User: The target is a bacterial GIY-YIG nuclease family protein.

Target sequence: MKRAWVYILKCSDGTYYTGSTTNIDLRIKEHQLGEGAEWTKKRLPIEVLFTQEMPDEDSAYLAEQKVKKWSGAKKEVLIASDWDLLQYLAKKLAFRMKK

Starting nanobody, numbered sequentially along the chain: QVQLVESGGGLVQAGGSLRLSCAASGSISDINTMGWYRQAPGKQRELVAAINVLDVTKYADSVKGRFTISRDNAKNTVYLQMNSLKPGDTAVYYCNLESYSTKGRDEYWGQGTQVTVSS

Computed backbone of the complex, before any changes:
Amino acid sequence: MKRAWVYILKCSDGTYYTGSTTNIDLRIKEHQLGEGAEWTKKRLPIEVLFTQEMPDEDSAYLAEQKVKKWSGAKKEVLIASDWDLLQYLAKKLAFRMKK
Amino acid sequence: QVQLVESGGGLVQAGGSLRLSCAASGSISDINTMGWYRQAPGKQRELVAAINVLDVTKYADSVKGRFTISRDNAKNTVYLQMNSLKPGDTAVYYCNLESYSTKGRDEYWGQGTQVTVSS
Repeated sequence: MKRAWVYILKCSDGTYYTGSTTNIDLRIKEHQLGEGAEWTKKRLPIEVLFTQEMPDEDSAYLAEQKVKKWSGAKKEVLIASDWDLLQYLAKKLAFRMKK
Repeated sequence: QVQLVESGGGLVQAGGSLRLSCAASGSISDINTMGWYRQAPGKQRELVAAINVLDVTKYADSVKGRFTISRDNAKNTVYLQMNSLKPGDTAVYYCNLESYSTKGRDEYWGQGTQVTVSS
């Protein structure tokens, strides 16, 4: 199975770009160099706000299609939902979790 | 207001399987994480498995390879398939939902379902 990611970029005009890829490091570099999408090349610099590895290419594409339809505010909620910190806390602090 | 209803617990012999279900009803944000926690007598509650709105899953090390979490977004229902059960899995299992919005995070819990694994 190819590795795959869904991601969100913040463009220079404050808009968001959602995409998916099988090589996140390369794709981000392409966007940063103005070799990515037409939308992002016209709105440099871009800032990487969110990346999430997905189980496979189909799931990354479906996640992209879902997320790109969301409002900017909803995208911001996803970005702030601290999934990586939650996983860390669940492993380290499970004995401290209150009911 | 959100309500969570667990089902599927019970008594099973070691090596057996159970499938837990948790149906969520009410006003649920599109950005949420559902999961399962468990608490055995004399122990603290611990995360078992969680799944977010993008279907990214996380598992406790003690259940990896044996338990599988999944969700049906159309039904707002999360499932936990528990295979190769061990006496150490005996606990009350709680469904959890964390709902995220611009106003912050809201957390909801089910009442729990007992899972007992006999040797």

All structures and binding changes here are predictions, not measurements. Is A50D+L54Y+E98Y+Y100F predicted to strengthen the nanobody's hold on the target?

Reply: No, predicted binding gets much weaker, so the starting nanobody remains the reference, our best design so far. In it, binder L54 rests against target F50, and binder Y100 against target S81. The variant has no reliable pose, so its contacts cannot show which swap hurts.

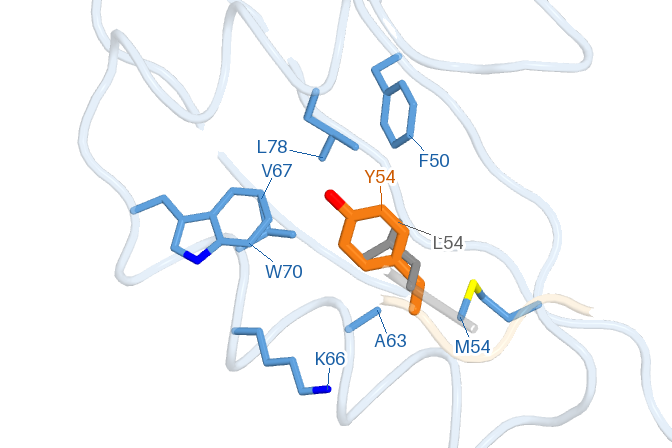
L54Y near target F50, V67 and W70, with the old side chain gray, the new one orange and target residues blue. Only one of the repeated predictions is pictured each time, with dashes for its possible hydrogen bonds; the discussion ignores those that don't recur across predictions.

User: Is I31R+S101E+T102Y expected to impair binding?

Reply: Yes, predicted binding is severely impaired, and the variant cannot be placed with confidence. Binder I31 normally lies against target W70, K74 and V77. Arginine may be a poor match for that greasy patch and its lysine, though the other swaps could contribute.

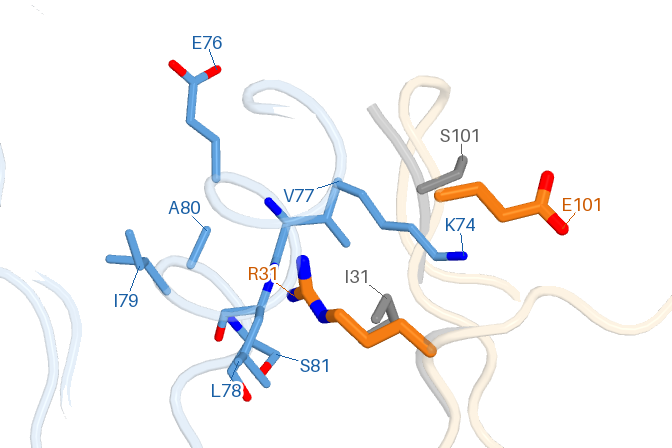
I31R and S101E laid onto the earlier pose, near target K74, E76 and V77.

User: True or false: V56A+T102V would outperform the reference in predicted binding.

Reply: True, it would, and it becomes the reference. Binder A56 keeps valine's contacts with target Q52 and M54, while position 102 still only grazes target V77. Binder L54 now reaches target V67 and W70, so the smaller residue at 56 may let its loop settle closer.

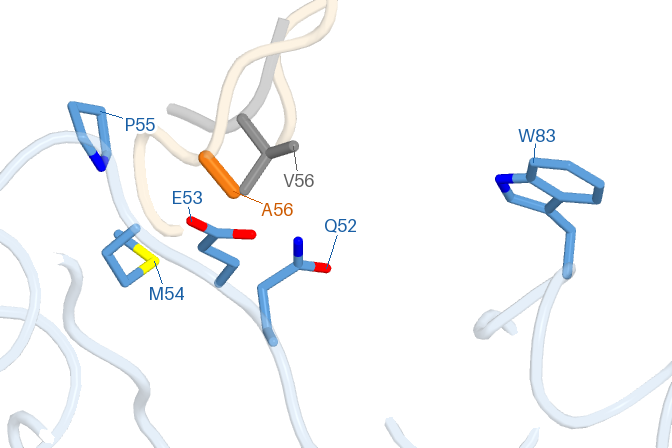
V56A beside target Q52, M54 and P55.

User: Good or bad for predicted binding: E98L+S101N+R105H?

Reply: Very good, and these swaps are carried forward. Binder E98 and R105 had no stable contacts; in a shifted pose, L98 meets target L85 and L89, and H105 also meets L85. Binder Y37 gains a hydrogen bond to the target's L86 backbone, while position 101 stays marginal. Shedding charges beside these leucines plausibly helps, but no swap is isolated.

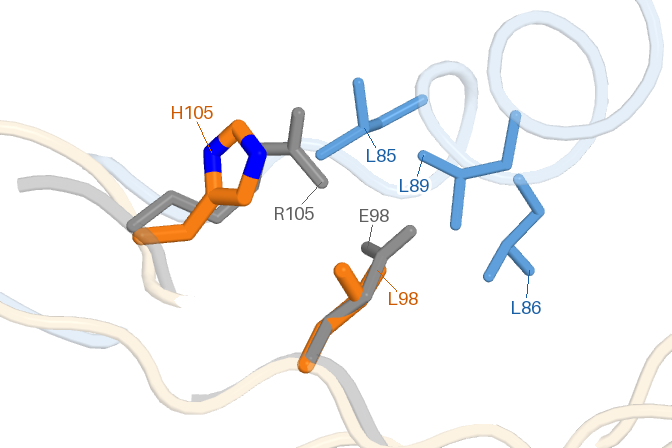
E98L and R105H near target L85, L86 and L89, with the old binder laid onto the new pose.

User: Does I31W+A50M+N52L+T57L tighten the modelled binding?

Reply: No, modelled binding gets much weaker. Binder W31 touches the same residues as isoleucine, but L52 cannot make asparagine's hydrogen bond to target Q52. The pose moves, and binder D30 loses its salt bridge to target K74. The added hydrophobic bulk apparently fails to repay those losses.

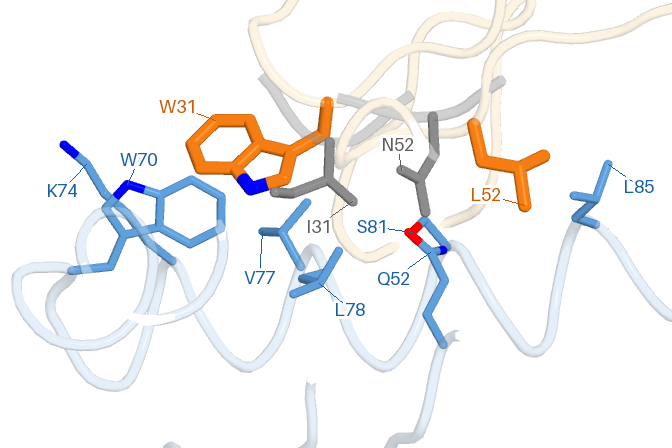
I31W and N52L with target Q52, W70, K74 and L78.

User: Does I31T+V53F+L98I+Y100F harm predicted binding?

Reply: Yes, greatly. The smaller, more polar T31 loses target W70 and L78, which binder F53 now touches instead. Binder I98 keeps leucine's partners, while F100 gives up a hydrogen bond to the target's D82 backbone. Poorer packing at 31 is one possible cause.

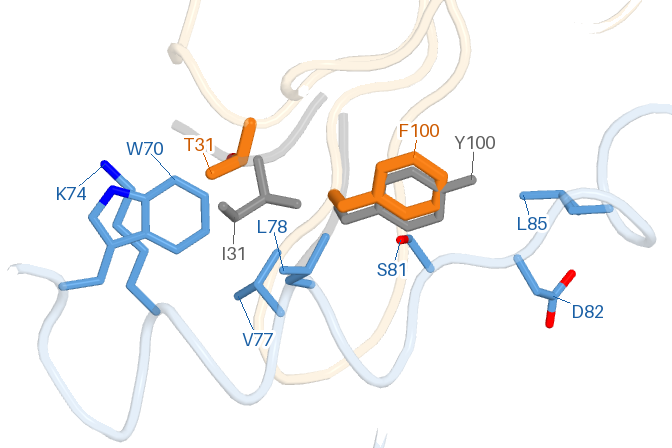
I31T and Y100F with target W70, L78, S81 and D82.

User: True or false: A50S+Y100F would be predicted to beat the reference.

Reply: False, the two would roughly tie, and the reference stays. Binder S50 loses alanine's contact with target L86, and F100 trades the bond to the target's D82 backbone for packing against D84. As the pose shifts, binder Y37 lets go, but L98 reaches target Y88 and H105 forms a backbone hydrogen bond with target D84. Gains and losses seem to cancel.

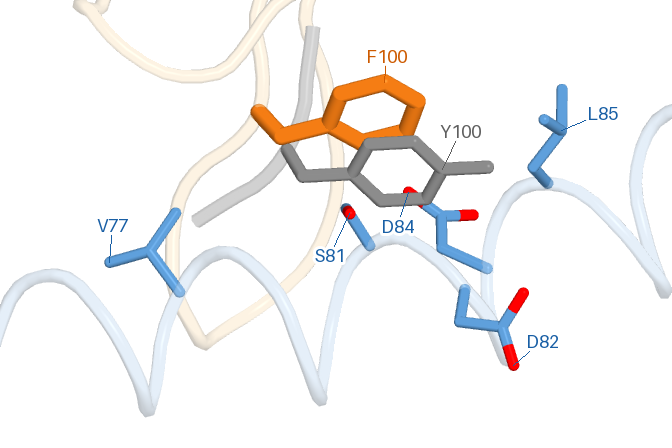
Y100F beside target S81, D82 and D84.

User: Is I31Y+L54T+N96V+Y100D good or bad for computed binding?

Reply: Very bad, with no dependable pose. In the reference, binder L54 sits among target F50, A63, V67, W70 and L78, and binder I31 shares W70 and L78. Threonine may fill that hydrophobic pocket poorly, though any of the swaps could be responsible.

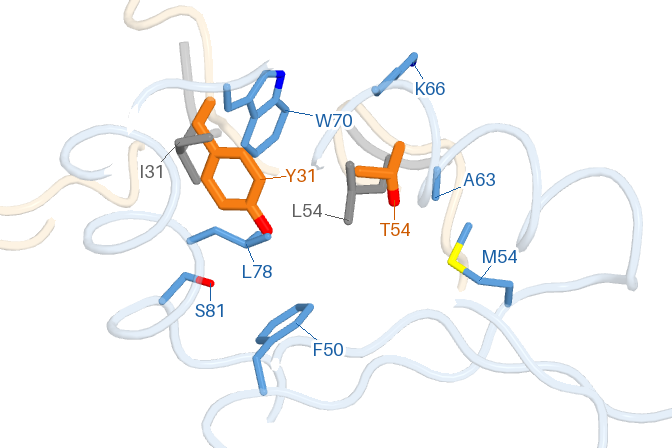
L54T and I31Y laid onto the earlier pose, near target F50, W70 and L78.

User: Would L54F+K58R give a stronger predicted grip?

Reply: No, a much weaker one. Binder F54 stays in the pocket but loses target F50, and its neighbour V53 loses a backbone hydrogen bond to target K66. Binder R58 keeps target W83 but drops Q87. The rigid ring may displace the loop, although arginine's share is unknown.

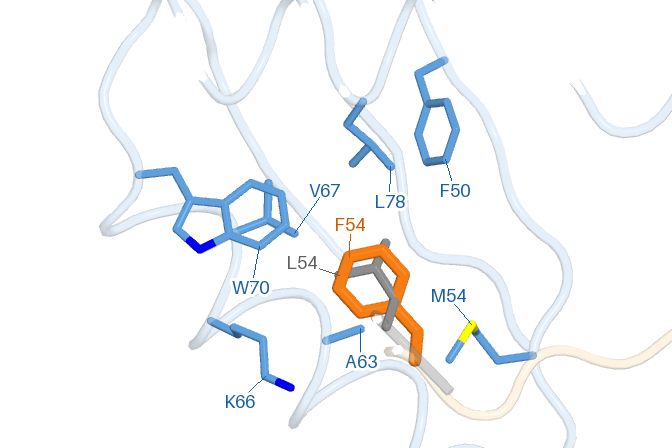
L54F among target F50, K66, V67 and W70.

User: Is A50S+D55G+T57G+Y100F predicted to impair binding?

Reply: No, predicted binding improves, making this the new reference. The pose shifts much as with A50S+Y100F: binder Y37 disengages, L98 meets target Y88, and H105 hydrogen bonds to target D84. Since that pair alone only tied, the glycines together appear to make the difference. They replace residues that merely brushed the target around P55, and may let the loop carrying binder L54 bend more comfortably.

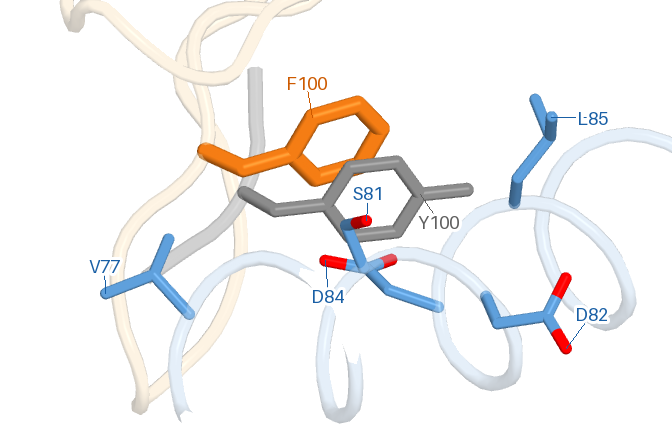
Y100F with target S81, D84 and L85.

User: True or false: I31D+L98H would surpass the reference in modelled binding.

Reply: False, it would fall far short. Binder D31 loses target L78 and puts a charge beside W70 and V77, which is probably costly. Binder H98 moves from target Y88 to L86 and L89 in an altered pose, and binder L54 loses target W70.

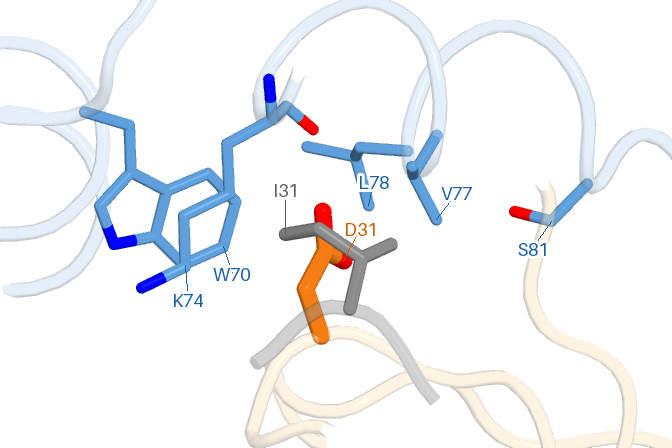
I31D near target W70, K74, V77 and L78.

User: Good or bad for expected binding: L54Y+F100Y+N101D+H105F?

Reply: Very bad. No trustworthy pose emerges, so the only clues are the old contacts. Phenylalanine at 105 cannot reproduce histidine's side-chain hydrogen bond to target D84, and tyrosine at 54 would bring extra bulk and a hydroxyl into the hydrophobic pocket.

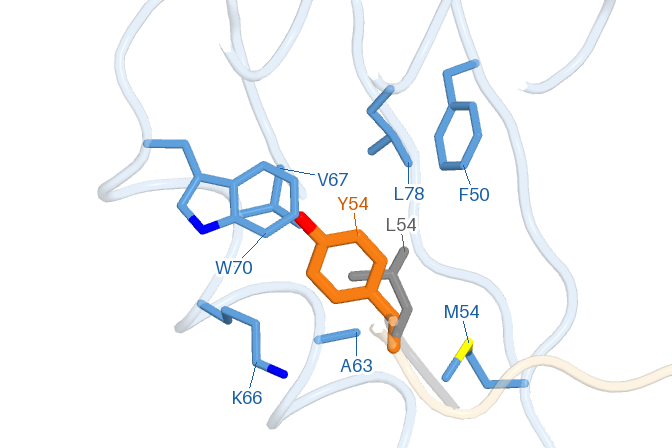
L54Y laid onto the earlier pose, among target F50, A63, V67 and W70.

User: Does T33P+F100I strengthen predicted binding?

Reply: No, it weakens sharply. Binder F100 lay against target S81 and D84, whereas I100 only skims A80 and L85. Position 33 makes little contact either way, but the pose changes and binder D30 loses its salt bridge to target K74. Either losing the ring or constraining the backbone with proline could explain this.

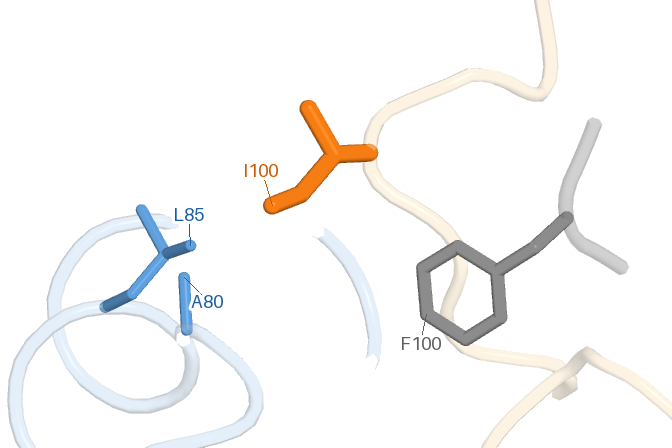
F100I near target A80 and L85, with the old binder laid onto the new pose.

User: Would V102I+G104Y+E107M damage computed binding?

Reply: Yes, badly. Binder E107 hydrogen bonds to target Y88, while M107 touches A90 instead. Binder Y104 reaches target R96 and K98, but I102 hardly meets V77. In the rearranged complex, binder L98 loses target Y88, and binder F100 and H105 lose contacts with target D84. This suggests the D84 and Y88 contacts are worth more than the new ones.

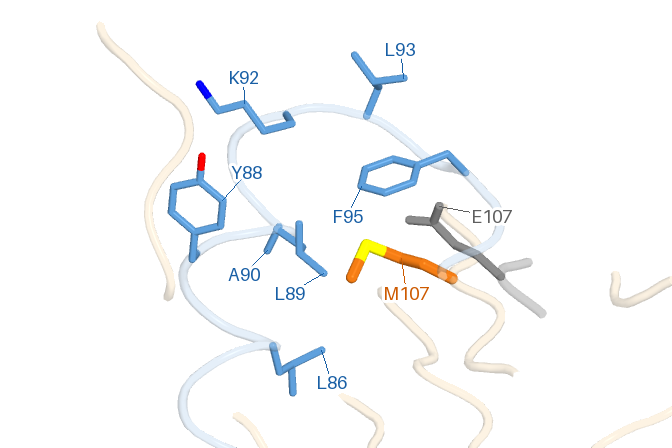
E107M near target Y88, L89 and A90.

User: True or false: L54P+N101D+E107D would be expected to outperform the reference.

Reply: False, it would do far worse, and its placement is uncertain. Proline at 54 would restrict the backbone and remove leucine's reach into the pocket, while aspartate at 107 may be too short to bond with target Y88. Both explanations are inferred from the reference.

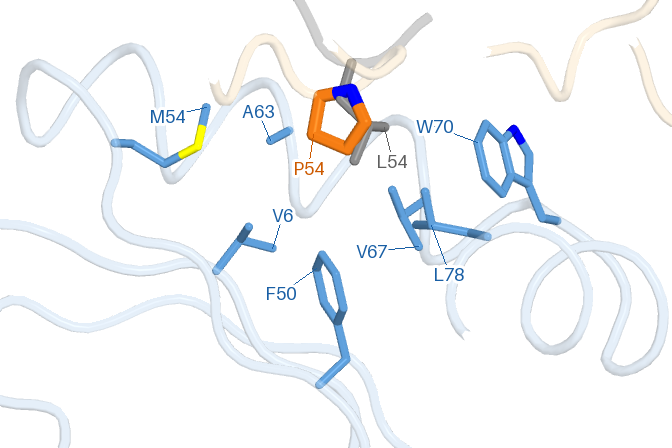
L54P among target F50, V67, W70 and L78.

User: Is N96F+L98Y+G104N good or bad for modelled binding?

Reply: Very bad, again without a convincing pose. In the reference, binder N96 hydrogen bonds to target Y88 and binder L98 leans on the same tyrosine. Aromatic replacements would remove that bond and might crowd the site.

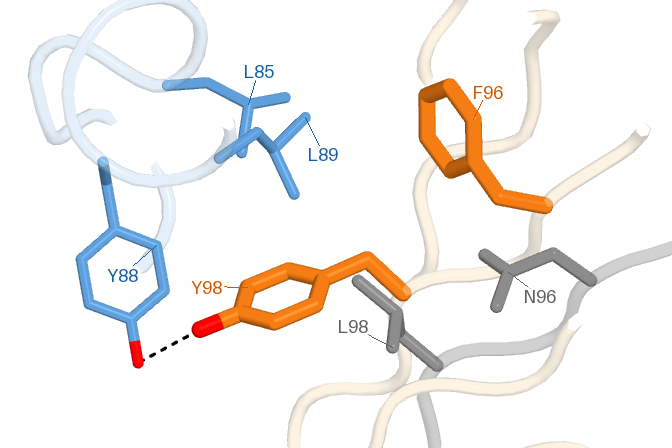
L98Y and N96F beside target L85, Y88 and L89.

User: Does A56V+F100Y+H105R improve the predicted hold?

Reply: No, predicted binding gets weaker, even though binder Y100 makes a hydrogen bond and R105 a salt bridge to target D84. Binder V56 adds contact with target M54, but binder L54 loses target A63, V67 and W70. This mirrors the earlier design containing V56A, suggesting that a small residue at 56 helps seat the leucine.

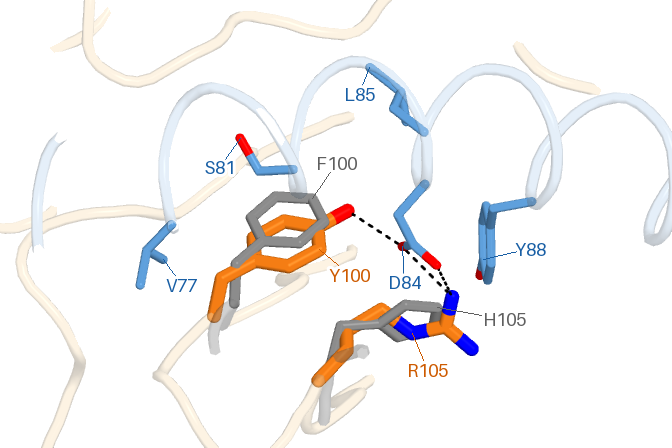
F100Y and H105R with target S81, D84 and Y88.

User: Is T33V+L54V+V102W+G104S predicted to impair binding?

Reply: Yes, predicted binding drops steeply, and no pose is reliable. Valine at 54 may be too short for the pocket, and tryptophan at 102 may be too large where valine rested on target V77. The effects cannot be separated.

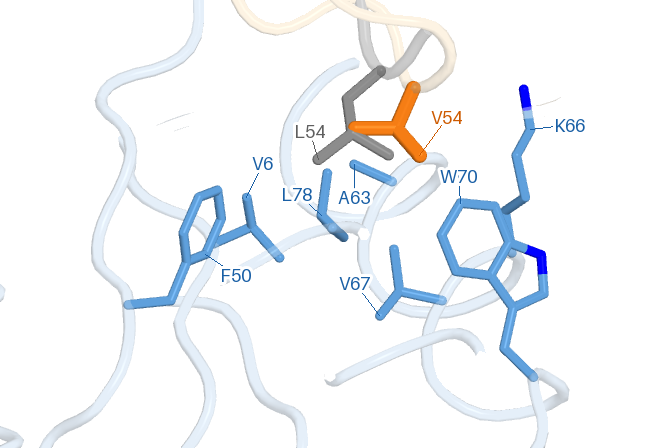
L54V among target F50, A63, V67 and W70.

User: Which design is best overall, and what does this target want from a binder?

Reply: The best carries A50S+D55G+V56A+T57G+E98L+Y100F+S101N+T102V+R105H. It is predicted to bind far better than the start, with a confidently modelled interface.

Its sequence: QVQLVESGGGLVQAGGSLRLSCAASGSISDINTMGWYRQAPGKQRELVASINVLGAGKYADSVKGRFTISRDNAKNTVYLQMNSLKPGDTAVYYCNLLSFNVKGHDEYWGQGTQVTVSS

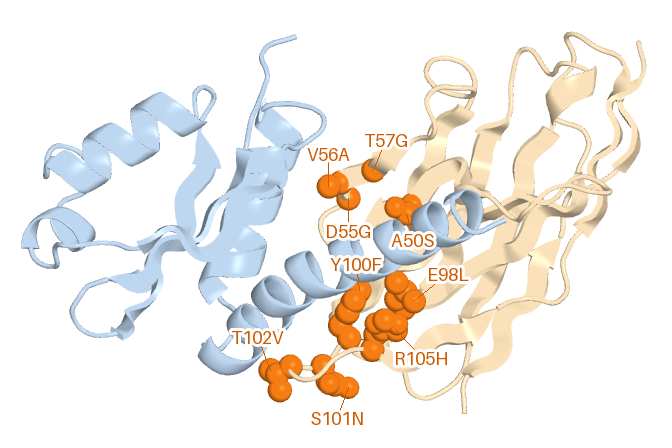
The whole final complex, with the target pale blue, the binder pale orange and side chains that differ from the start as orange spheres.

The predictions favor medium-sized aliphatic side chains on the target's hydrophobic face. Binder L54 in CDR2 fills the pocket of target F50, M54, A63, V67, W70 and L78, and binder I31 in CDR1 covers target W70, K74, V77 and L78. Alongside them, binder D30 pairs with target K74 and binder N52 hydrogen bonds to target Q52. Small residues at binder positions 55 to 57 appear to support this arrangement.

In CDR3, they favor a mix of packing and hydrogen bonding: an aromatic ring at 100 against target S81 and D84, histidine at 105 bonding to D84, and leucine at 98 with polar N96 and E107 around target Y88.

They disfavor replacing binder I31 or L54, whether with larger, smaller or more polar residues, and disturbing the contacts with target D84 and Y88. Every design altering 31 or 54 fares far worse, though each also carries other swaps, so the warning rests on a repeated pattern and not on isolated tests.